# Minibinder designs against a DUF2914 domain-containing protein

Target sequence: MKKMWIIFIIFLISCESKEKVTGLVDYATEPVIEDILLAKRIYDGMPQGIADYFYRGDTVNLWILWEESRDTHEITSLWFNPSGNLEDSLTLRIVAGKHLITIFSKPMAMYSDTGEWEIAVFSDGDFKASVIFYLDE

Starting binder sequence: MTPKEFKELFERIFEDLEELKEEEGEDADYNIQKAMVLTPDGKVVLAEIAIEFNNKRFAEKFLKRLEKILQ

In silico complex, binder last:
């Protein structure tokens, strides 16, 4: 097992009053993905150049629109290379809100493996979706 | 912070990491990614940059640069 040194830079910008909702139904329900896609660029929070085919040196942007989140959830993206090995893992928190957007971005290095990559998305450890892209030279 | 300001910060960090990697030599490597949570009207709720290093000295040198960047 390799030893790695990690630096996290975290900006929490919204300070909202959190209200707990006690529902008559099981609102321990997981957040629901409304839309999920890959894009070449993000402009004002919106995807541009929606694609599933990228080149070394591109940044791959995973853009997720959540229908509704009733509570705080940990959203994790796992990035698997063409050999099936985990390259990256990043977790962030979404808060309560409607139509929140999460964006996970990876600059693809000039030495990144070409072929089929997979990004798996989890909420609180539960699988939500996966997306595949192809990386070319 | 706006999505544009976060993008510019990420690019500044990425450029500095590439510069340091060249200075540290062939054995130095890093991996970077970023993530954001946005409201539908484009306001940033949370932003995160994660950087993994294979070398403690490389990480420590970058941390010193990062302190300057974040001033």
């Amino acid at each position: 097992m390799k030893k790695m040194w990690i630096i996290f830079i975290i900006f929490l910008i919204s300070c909202e009053s959190k209200e707990k909702v006690t529902g008559l139904v099981d609102y321990a329900t997981e957040p629901v993905i409304e839309d999920i896609l890959l894009a070449k660029r993000i402009y004002d929070g919106m995807p541009q150049g929606i694609a599933d085919y990228f080149y070394r040196g591109d940044t791959v942007n995973l853009w997720i629109l959540w229908e509704e989140s009733r509570d705080t959830h940990e959203i994790t993206s796992l990035w698997f290379n063409p050999s099936g090995n985990l390259e990256d893992s990043l977790t962030l928190r979404i808060v309560a809100g409607k139509h929140l957007i999460t964006i996970f971005s990876k600059p693809m290095a000039m030495y990144s493996d070409t072929g089929e990559w997979e990004i798996a998305v989890f909420s609180d450890g539960d699988f939500k979706a996966s997306v595949i892209f192809y990386l070319d030279e | 912070m706006t999505p544009k300001e976060f993008k510019e910060l990420f690019e500044r960090i990425f450029e500095d990491l590439e510069e340091l990697k060249e200075e540290e030599g062939e054995d130095a490597d890093y991996n970077i990614q970023k993530a954001m949570v946005l409201t539908p009207d484009g306001k940033v709720v949370l932003a995160e940059i994660a950087i993994e290093f294979n070398n403690k000295r490389f990480a420590e040198k970058f941390l010193k640069r990062l302190e300057k960047i974040l001033q």

All structures and binding outcomes here are computed predictions, with no experimental affinity measurements behind them.

## 1. Binder position 45

The starting binder serves as the first template, and with proline in place of Val45, predicted affinity falls sharply. Val45, in the binder's second strand, forms a backbone hydrogen bond with target Ile13. Proline has no amide hydrogen and restricts the backbone, so it probably disrupts this pairing. The design cannot be placed reliably on the target, and the edit is dropped.

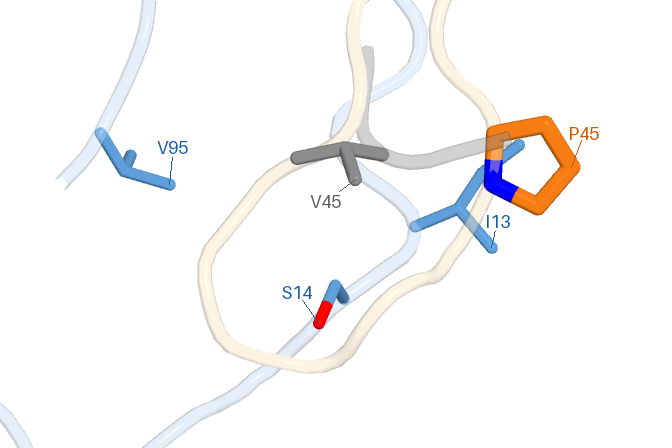
Proline (orange) in place of Val45 (gray), overlaid on the template's pose, with target Ile13, Ser14 and Val95 in blue. Dashes in these pictures mark polar contacts in a single prediction; a bond that most other predictions lack is treated as absent in the text.

## 2. Binder positions 35 and 37

Leucine in place of Ala35, together with tyrosine in place of Val37, is predicted to destabilize the complex. In the template's first strand, Ala35 rests against target Leu90, Leu92 and Phe104, and Val37 against Leu92, Ile94, Leu100 and Thr102. Larger side chains may crowd this mostly hydrophobic surface, but the new pose is uncertain and neither edit can be blamed individually. Both are set aside.

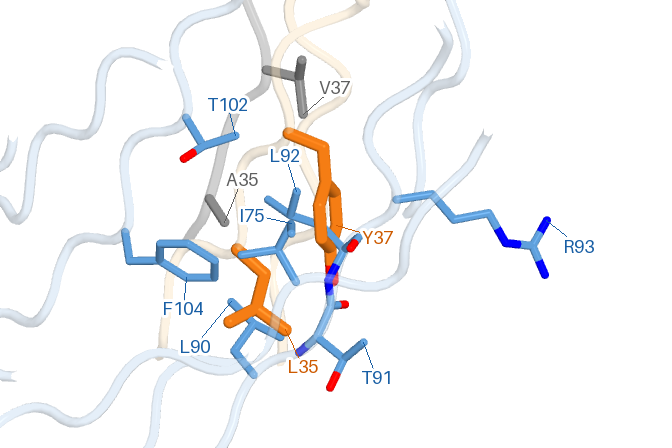
Leucine in place of Ala35 and tyrosine in place of Val37, overlaid on the template's pose near target Leu90, Leu92, Thr102 and Phe104.

## 3. Binder position 38

Predicted affinity decreases with glutamate in place of Leu38. This first-strand leucine lies against target Gly45 and Ile101 and pairs with the backbone of Ile101. The design yields no dependable pose; a likely cause is the cost of drawing a carboxylate out of water onto a nonpolar patch. Leu38 stays.

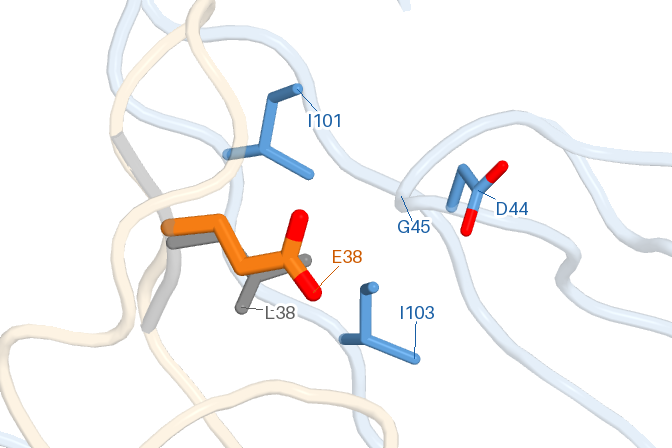
Glutamate in place of Leu38, with target Asp44, Gly45, Ile101 and Ile103.

## 4. Binder positions 33 and 47

This design combines glutamate in place of Gln33 with leucine in place of Ala47, and predicted affinity falls steeply. In the template, first-strand Gln33 contacts target Asp88 and Leu90, while second-strand Ala47 meets Phe11 through both packing and a backbone hydrogen bond. Glutamate could repel Asp88, and leucine could crowd Phe11. The pose is unresolved, the two effects cannot be separated, and neither edit is kept.

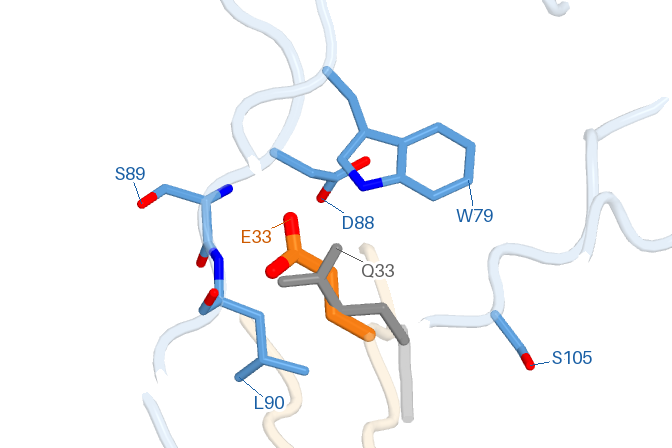
Glutamate in place of Gln33, superimposed on the template's pose beside target Asp88, Ser89 and Leu90.

## 5. Binder position 53

Tyrosine in place of Phe53 is predicted to be harmless, leaving the design about level with the template. This second-strand residue keeps its backbone hydrogen bond and packing with target Trp5 but loses contact with Ile7. Elsewhere, binder Asn31 touches target Asp88 without its former hydrogen bond, Val45 loses its bond to target Ile13, and Leu46 leaves target Leu12. Retaining an aromatic ring against Trp5 may explain the tolerance. The template is unchanged.

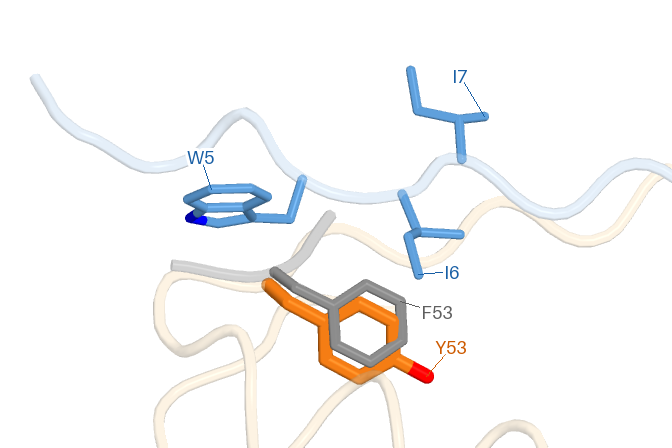
Tyrosine in place of Phe53, with target Trp5, Ile6 and Ile7.

## 6. Binder position 40

Asparagine in place of Pro40 is predicted to destabilize the complex severely. Pro40 sits in the loop between the binder's two strands, against target His99. Asparagine is more flexible and more polar, so it may both loosen the loop and give up that packing. No trustworthy pose emerges, and proline is retained.

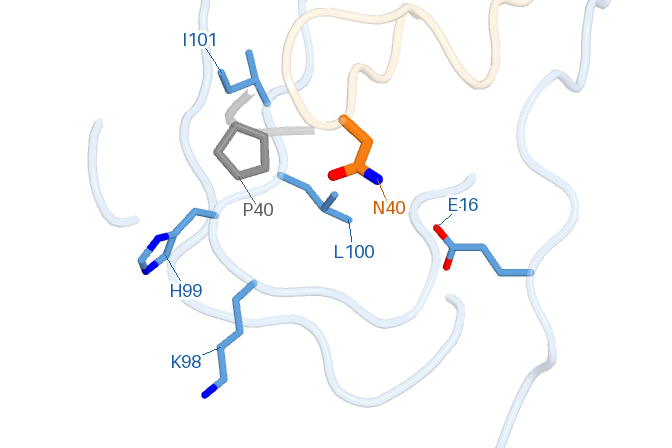
Asparagine in place of Pro40, overlaid on the template's pose near target Lys98, His99 and Leu100.

## 7. Binder position 40

With lysine in place of Pro40, predicted affinity decreases greatly. The template's contact with target His99 has no clear counterpart, because this design's placement is uncertain. Repulsion from target Lys98 is conceivable, but neutral asparagine also fares badly, so losing the proline ring is the simpler explanation. The edit is discarded.

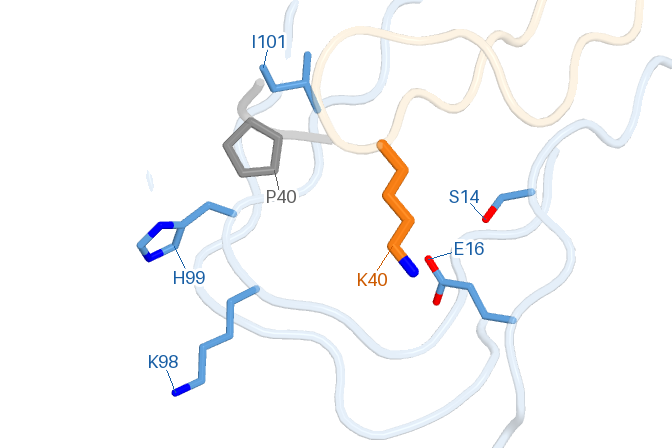
Lysine in place of Pro40, superimposed on the template's pose with target Glu16, Lys98 and His99.

## 8. Binder position 36

Tryptophan in place of Met36 is predicted to be harmful. Met36, in the first strand, contributes a backbone hydrogen bond with target Ile103. Tryptophan could in principle make the same bond, so the trouble may lie in fitting a rigid indole where a flexible side chain sits. There is no reliable pose to confirm this, and Met36 remains.

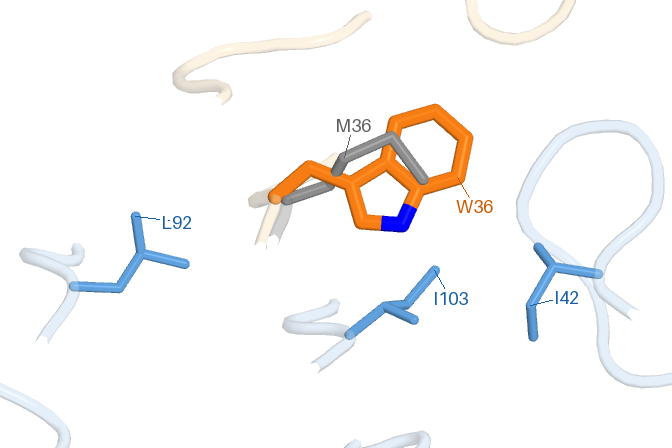
Tryptophan in place of Met36, with target Ile42, Leu92 and Ile103.

## 9. Binder position 6

Predicted affinity falls a long way with valine in place of Phe6. This first-helix phenylalanine only grazes target Phe11, so direct contacts do not explain the loss, and the new design has no settled pose. Valine is smaller and less suited to helices, which may weaken the binder's own fold. The template keeps Phe6.

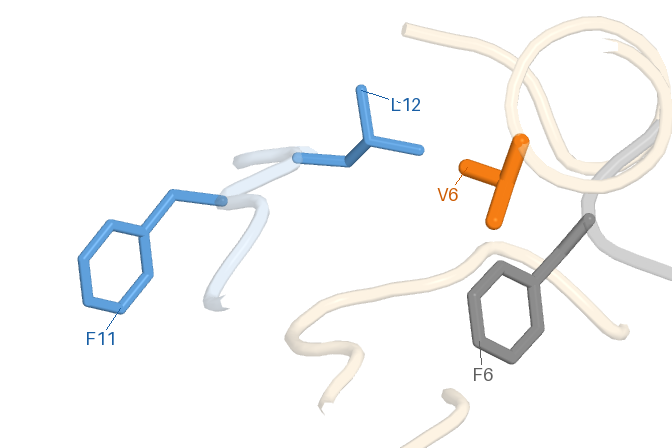
Valine in place of Phe6, with target Phe11 and Leu12.

## 10. Binder position 40

Histidine in place of Pro40 is predicted to be very harmful. Its ring might seem a plausible partner for target His99, yet the design finds no well-defined position on the target. Amide, charged and aromatic replacements all fare poorly, suggesting that proline's hold on the loop backbone is what matters. Pro40 stays.

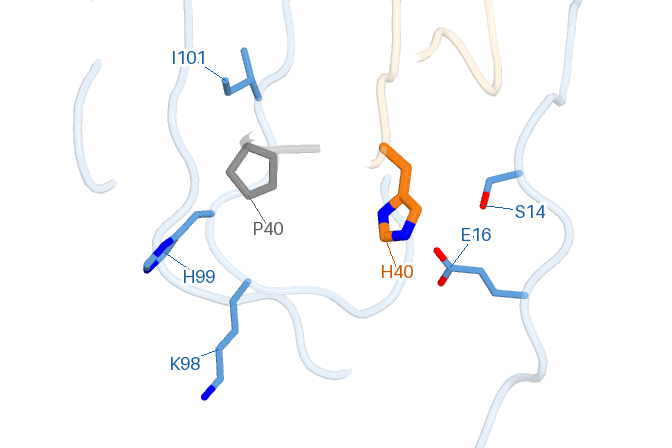
Histidine in place of Pro40, overlaid on the template's pose beside target Lys98, His99 and Ile101.

## 11. Binder positions 35 and 38

Glycine in place of Ala35 and lysine in place of Leu38 are together predicted to destabilize the complex strongly. The first removes a methyl group facing target Leu90, Leu92 and Phe104; the second puts a charge where leucine meets Gly45 and Ile101. Design 3 makes the charge a suspect, but this pair alone, with its uncertain pose, cannot settle the matter. The template stands.

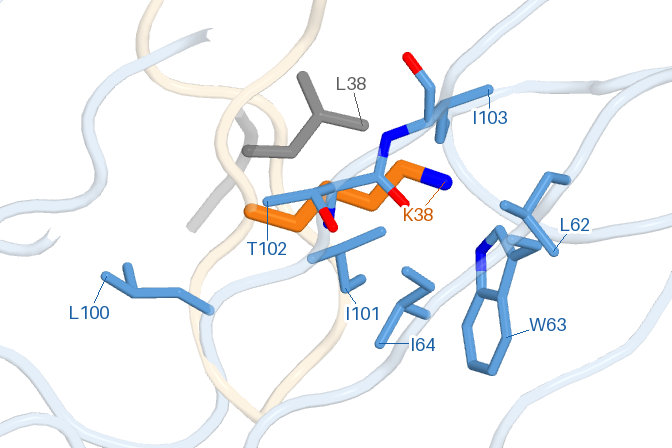
Lysine in place of Leu38, superimposed on the template's pose near target Leu100, Ile101, Thr102 and Ile103.

## 12. Binder positions 32 and 47

With methionine in place of Ile32 and glycine in place of Ala47, predicted affinity decreases sharply. Ile32, in the first strand, leans on target Pro107, and Ala47 pairs with and touches target Phe11. Methionine lacks the branching that favors strands, while glycine removes a packing group and frees the backbone. Either could contribute, and no dependable pose distinguishes them. Both edits are dropped.

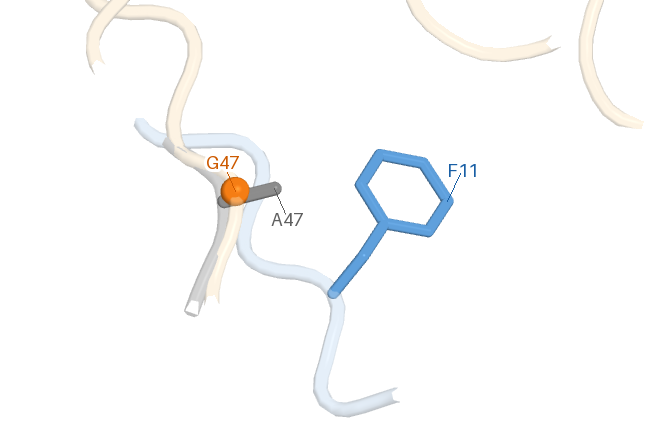
Glycine in place of Ala47, with target Phe11.

## 13. Binder position 35

With glycine in place of Ala35 as the only edit, predicted affinity rises. Alanine's packing gives way to faint contact with target Leu90, Leu92, Ile103 and Phe104, and binder Leu38 loses its packing on target Ile101. These losses do not explain the gain, though removing the methyl may relieve a tight fit. The comparison also points to lysine as the damaging edit in design 11. This design becomes the template.

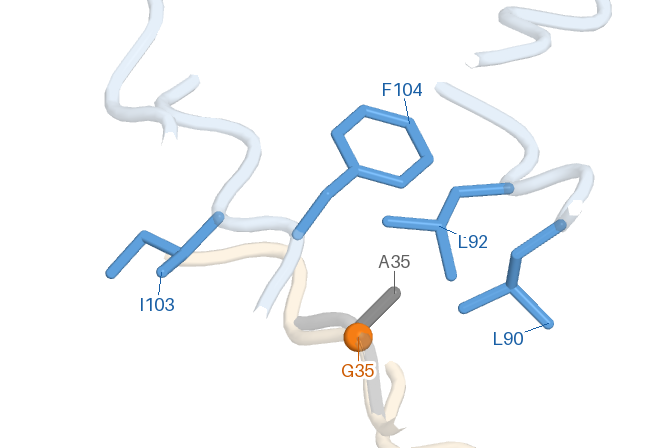
Glycine in place of Ala35, with target Leu90, Leu92, Ile103 and Phe104.

## 14. Binder positions 45 and 56

Threonine in place of Val45, combined with glutamate in place of Lys56, is predicted to stabilize the complex. Thr45 preserves the backbone bond to target Ile13 and adds contact with Ser14, while Glu56, in the second helix, lies against target Trp5 as lysine does. Binder Leu38 gains packing on target Ile101 and Ile103, and binder Val37 loses target Leu100.

Threonine keeps valine's strand-friendly branching and may suit a polar neighbor better, but the benefit cannot be assigned to either edit. Both join Gly35 in the template.

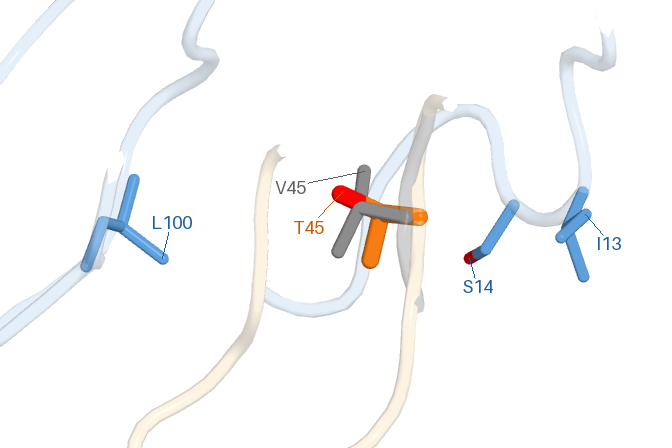
Threonine in place of Val45, with target Ile13, Ser14 and Leu100.

## 15. Binder position 45

Proline in place of Thr45 is predicted to be highly harmful. Threonine pairs with target Ile13 and touches Ser14, whereas the proline design has no credible pose. As in design 1, the likely problem is a backbone unable to continue the strand pairing that valine and threonine both support. Thr45 is kept.

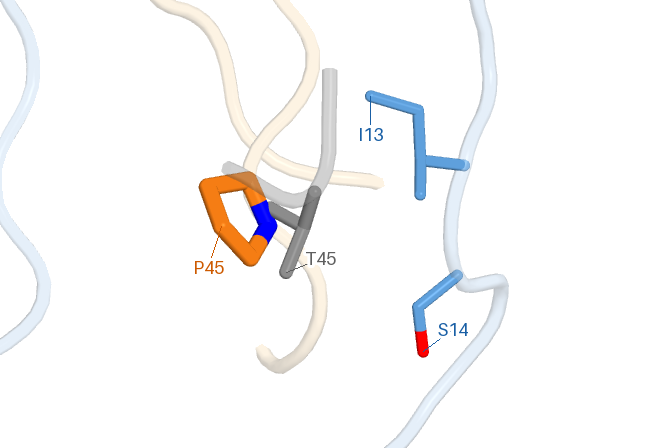
Proline in place of Thr45, overlaid on the template's pose with target Ile13 and Ser14.

## 16. Binder position 38

Predicted affinity falls steeply with phenylalanine in place of Leu38. The residue keeps leucine's contacts with target Gly45, Ile101 and Ile103, including the backbone bond, and also reaches Asp44. Farther away, binder Met1, Leu9 and Asp29 lose their respective contacts with target Ile13, Phe11 and Tyr111. Binder Phe6 gains target Ile10, and binder Glu18 and Lys21 engage Tyr111.

These scattered changes suggest that accommodating the ring shifts the binder unfavorably, although the local contacts do not account for the loss. Leucine remains.

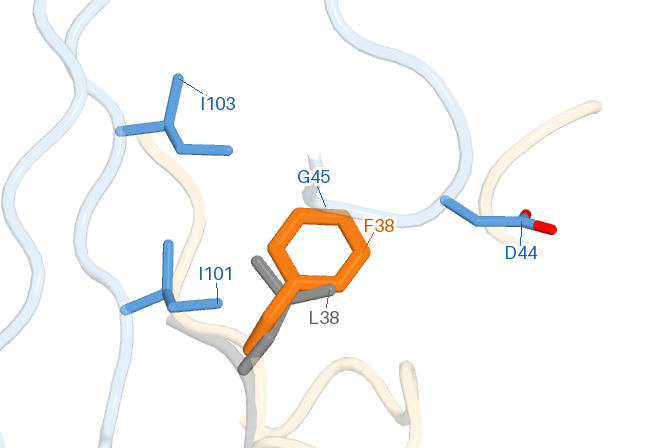
Phenylalanine in place of Leu38, with target Asp44, Gly45, Ile101 and Ile103.

## 17. Binder position 7

With aspartate in place of Lys7, predicted affinity increases. Lys7, in the first helix, has no consistent target contact, and Asp7 only brushes target Ile42. Binder Phe6 now packs against target Phe11, while binder Val37 and Leu38 lose target Thr102 and Ile103, respectively. The contacts offer no clear cause; the charge reversal may act at a distance or adjust how the helix sits. Asp7 enters the template.

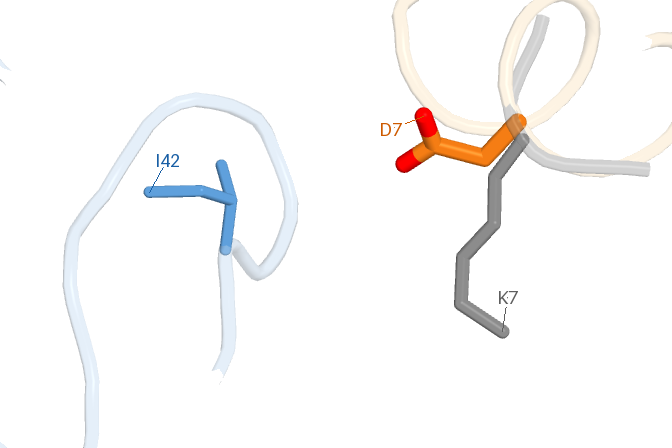
Aspartate in place of Lys7, with target Ile42.

## 18. Binder position 48

Tyrosine in place of Glu48 is predicted to destabilize the complex greatly. Glu48, in the second strand, touches target Ile10 and Leu92. Tyrosine keeps both and adds Phe8 and Leu90, while binder Met36 and Val37 gain packing on target Ile103 and Thr102. An aromatic ring looks well matched to these hydrophobic neighbors, so the contacts leave the outcome unexplained. The edit is not adopted.

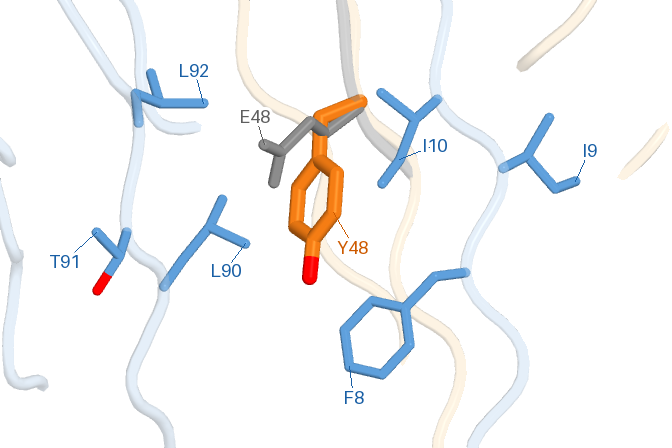
Tyrosine in place of Glu48, with target Phe8, Ile10, Leu90 and Leu92.

## The best design and what the predictions favor

Design 17 is the best of the series, with predicted affinity far above that of the starting binder and a confidently modelled interface. It carries aspartate in place of Lys7, glycine in place of Ala35, threonine in place of Val45 and glutamate in place of Lys56.

Final binder sequence: MTPKEFDELFERIFEDLEELKEEEGEDADYNIQKGMVLTPDGKVTLAEIAIEFNNERFAEKFLKRLEKILQ

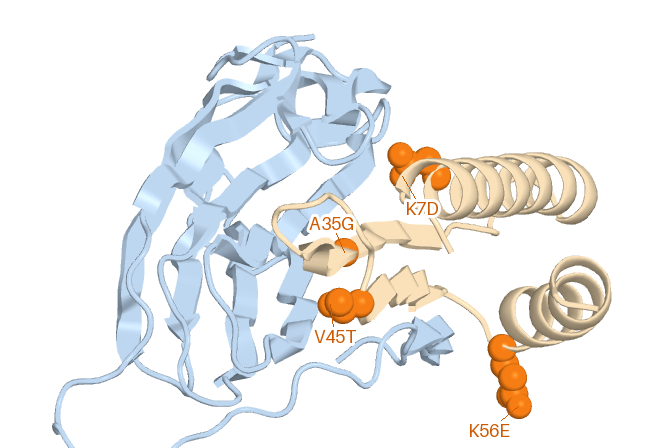
The whole final complex, with the target in pale blue, the binder in pale orange and side chains that differ from the start as orange spheres.

The predictions favor a binder that pairs two strands with the target's backbone. Binder Lys34, Met36 and Leu38 bond to target Ser105, Ile103 and Ile101, while binder positions 45, 47, 49, 51 and 53 run along target Ile13 to Trp5. Hydrophobic packing around target Phe11, Leu92 and Pro107 supports this frame, as do hydrogen bonds from binder Asp29 and Asn31.

On the binder, the preferred side chains are glycine at 35, leucine over charged or aromatic residues at 38, proline at 40 and a branched, strand-compatible residue at 45. Phenylalanine is favored at 6 and aspartate at 7, and position 53 accepts phenylalanine or tyrosine. Thr45 and Glu56 are supported only as a pair.

The predictions argue against proline at 45, tryptophan at 36 and tyrosine at 48. They also favor leaving Ile32, Gln33, Val37 and Ala47 alone, though that evidence comes only from paired edits. Added bulk deserves caution, since larger rings at 38 and 48 touch more of the target while predicted affinity falls sharply.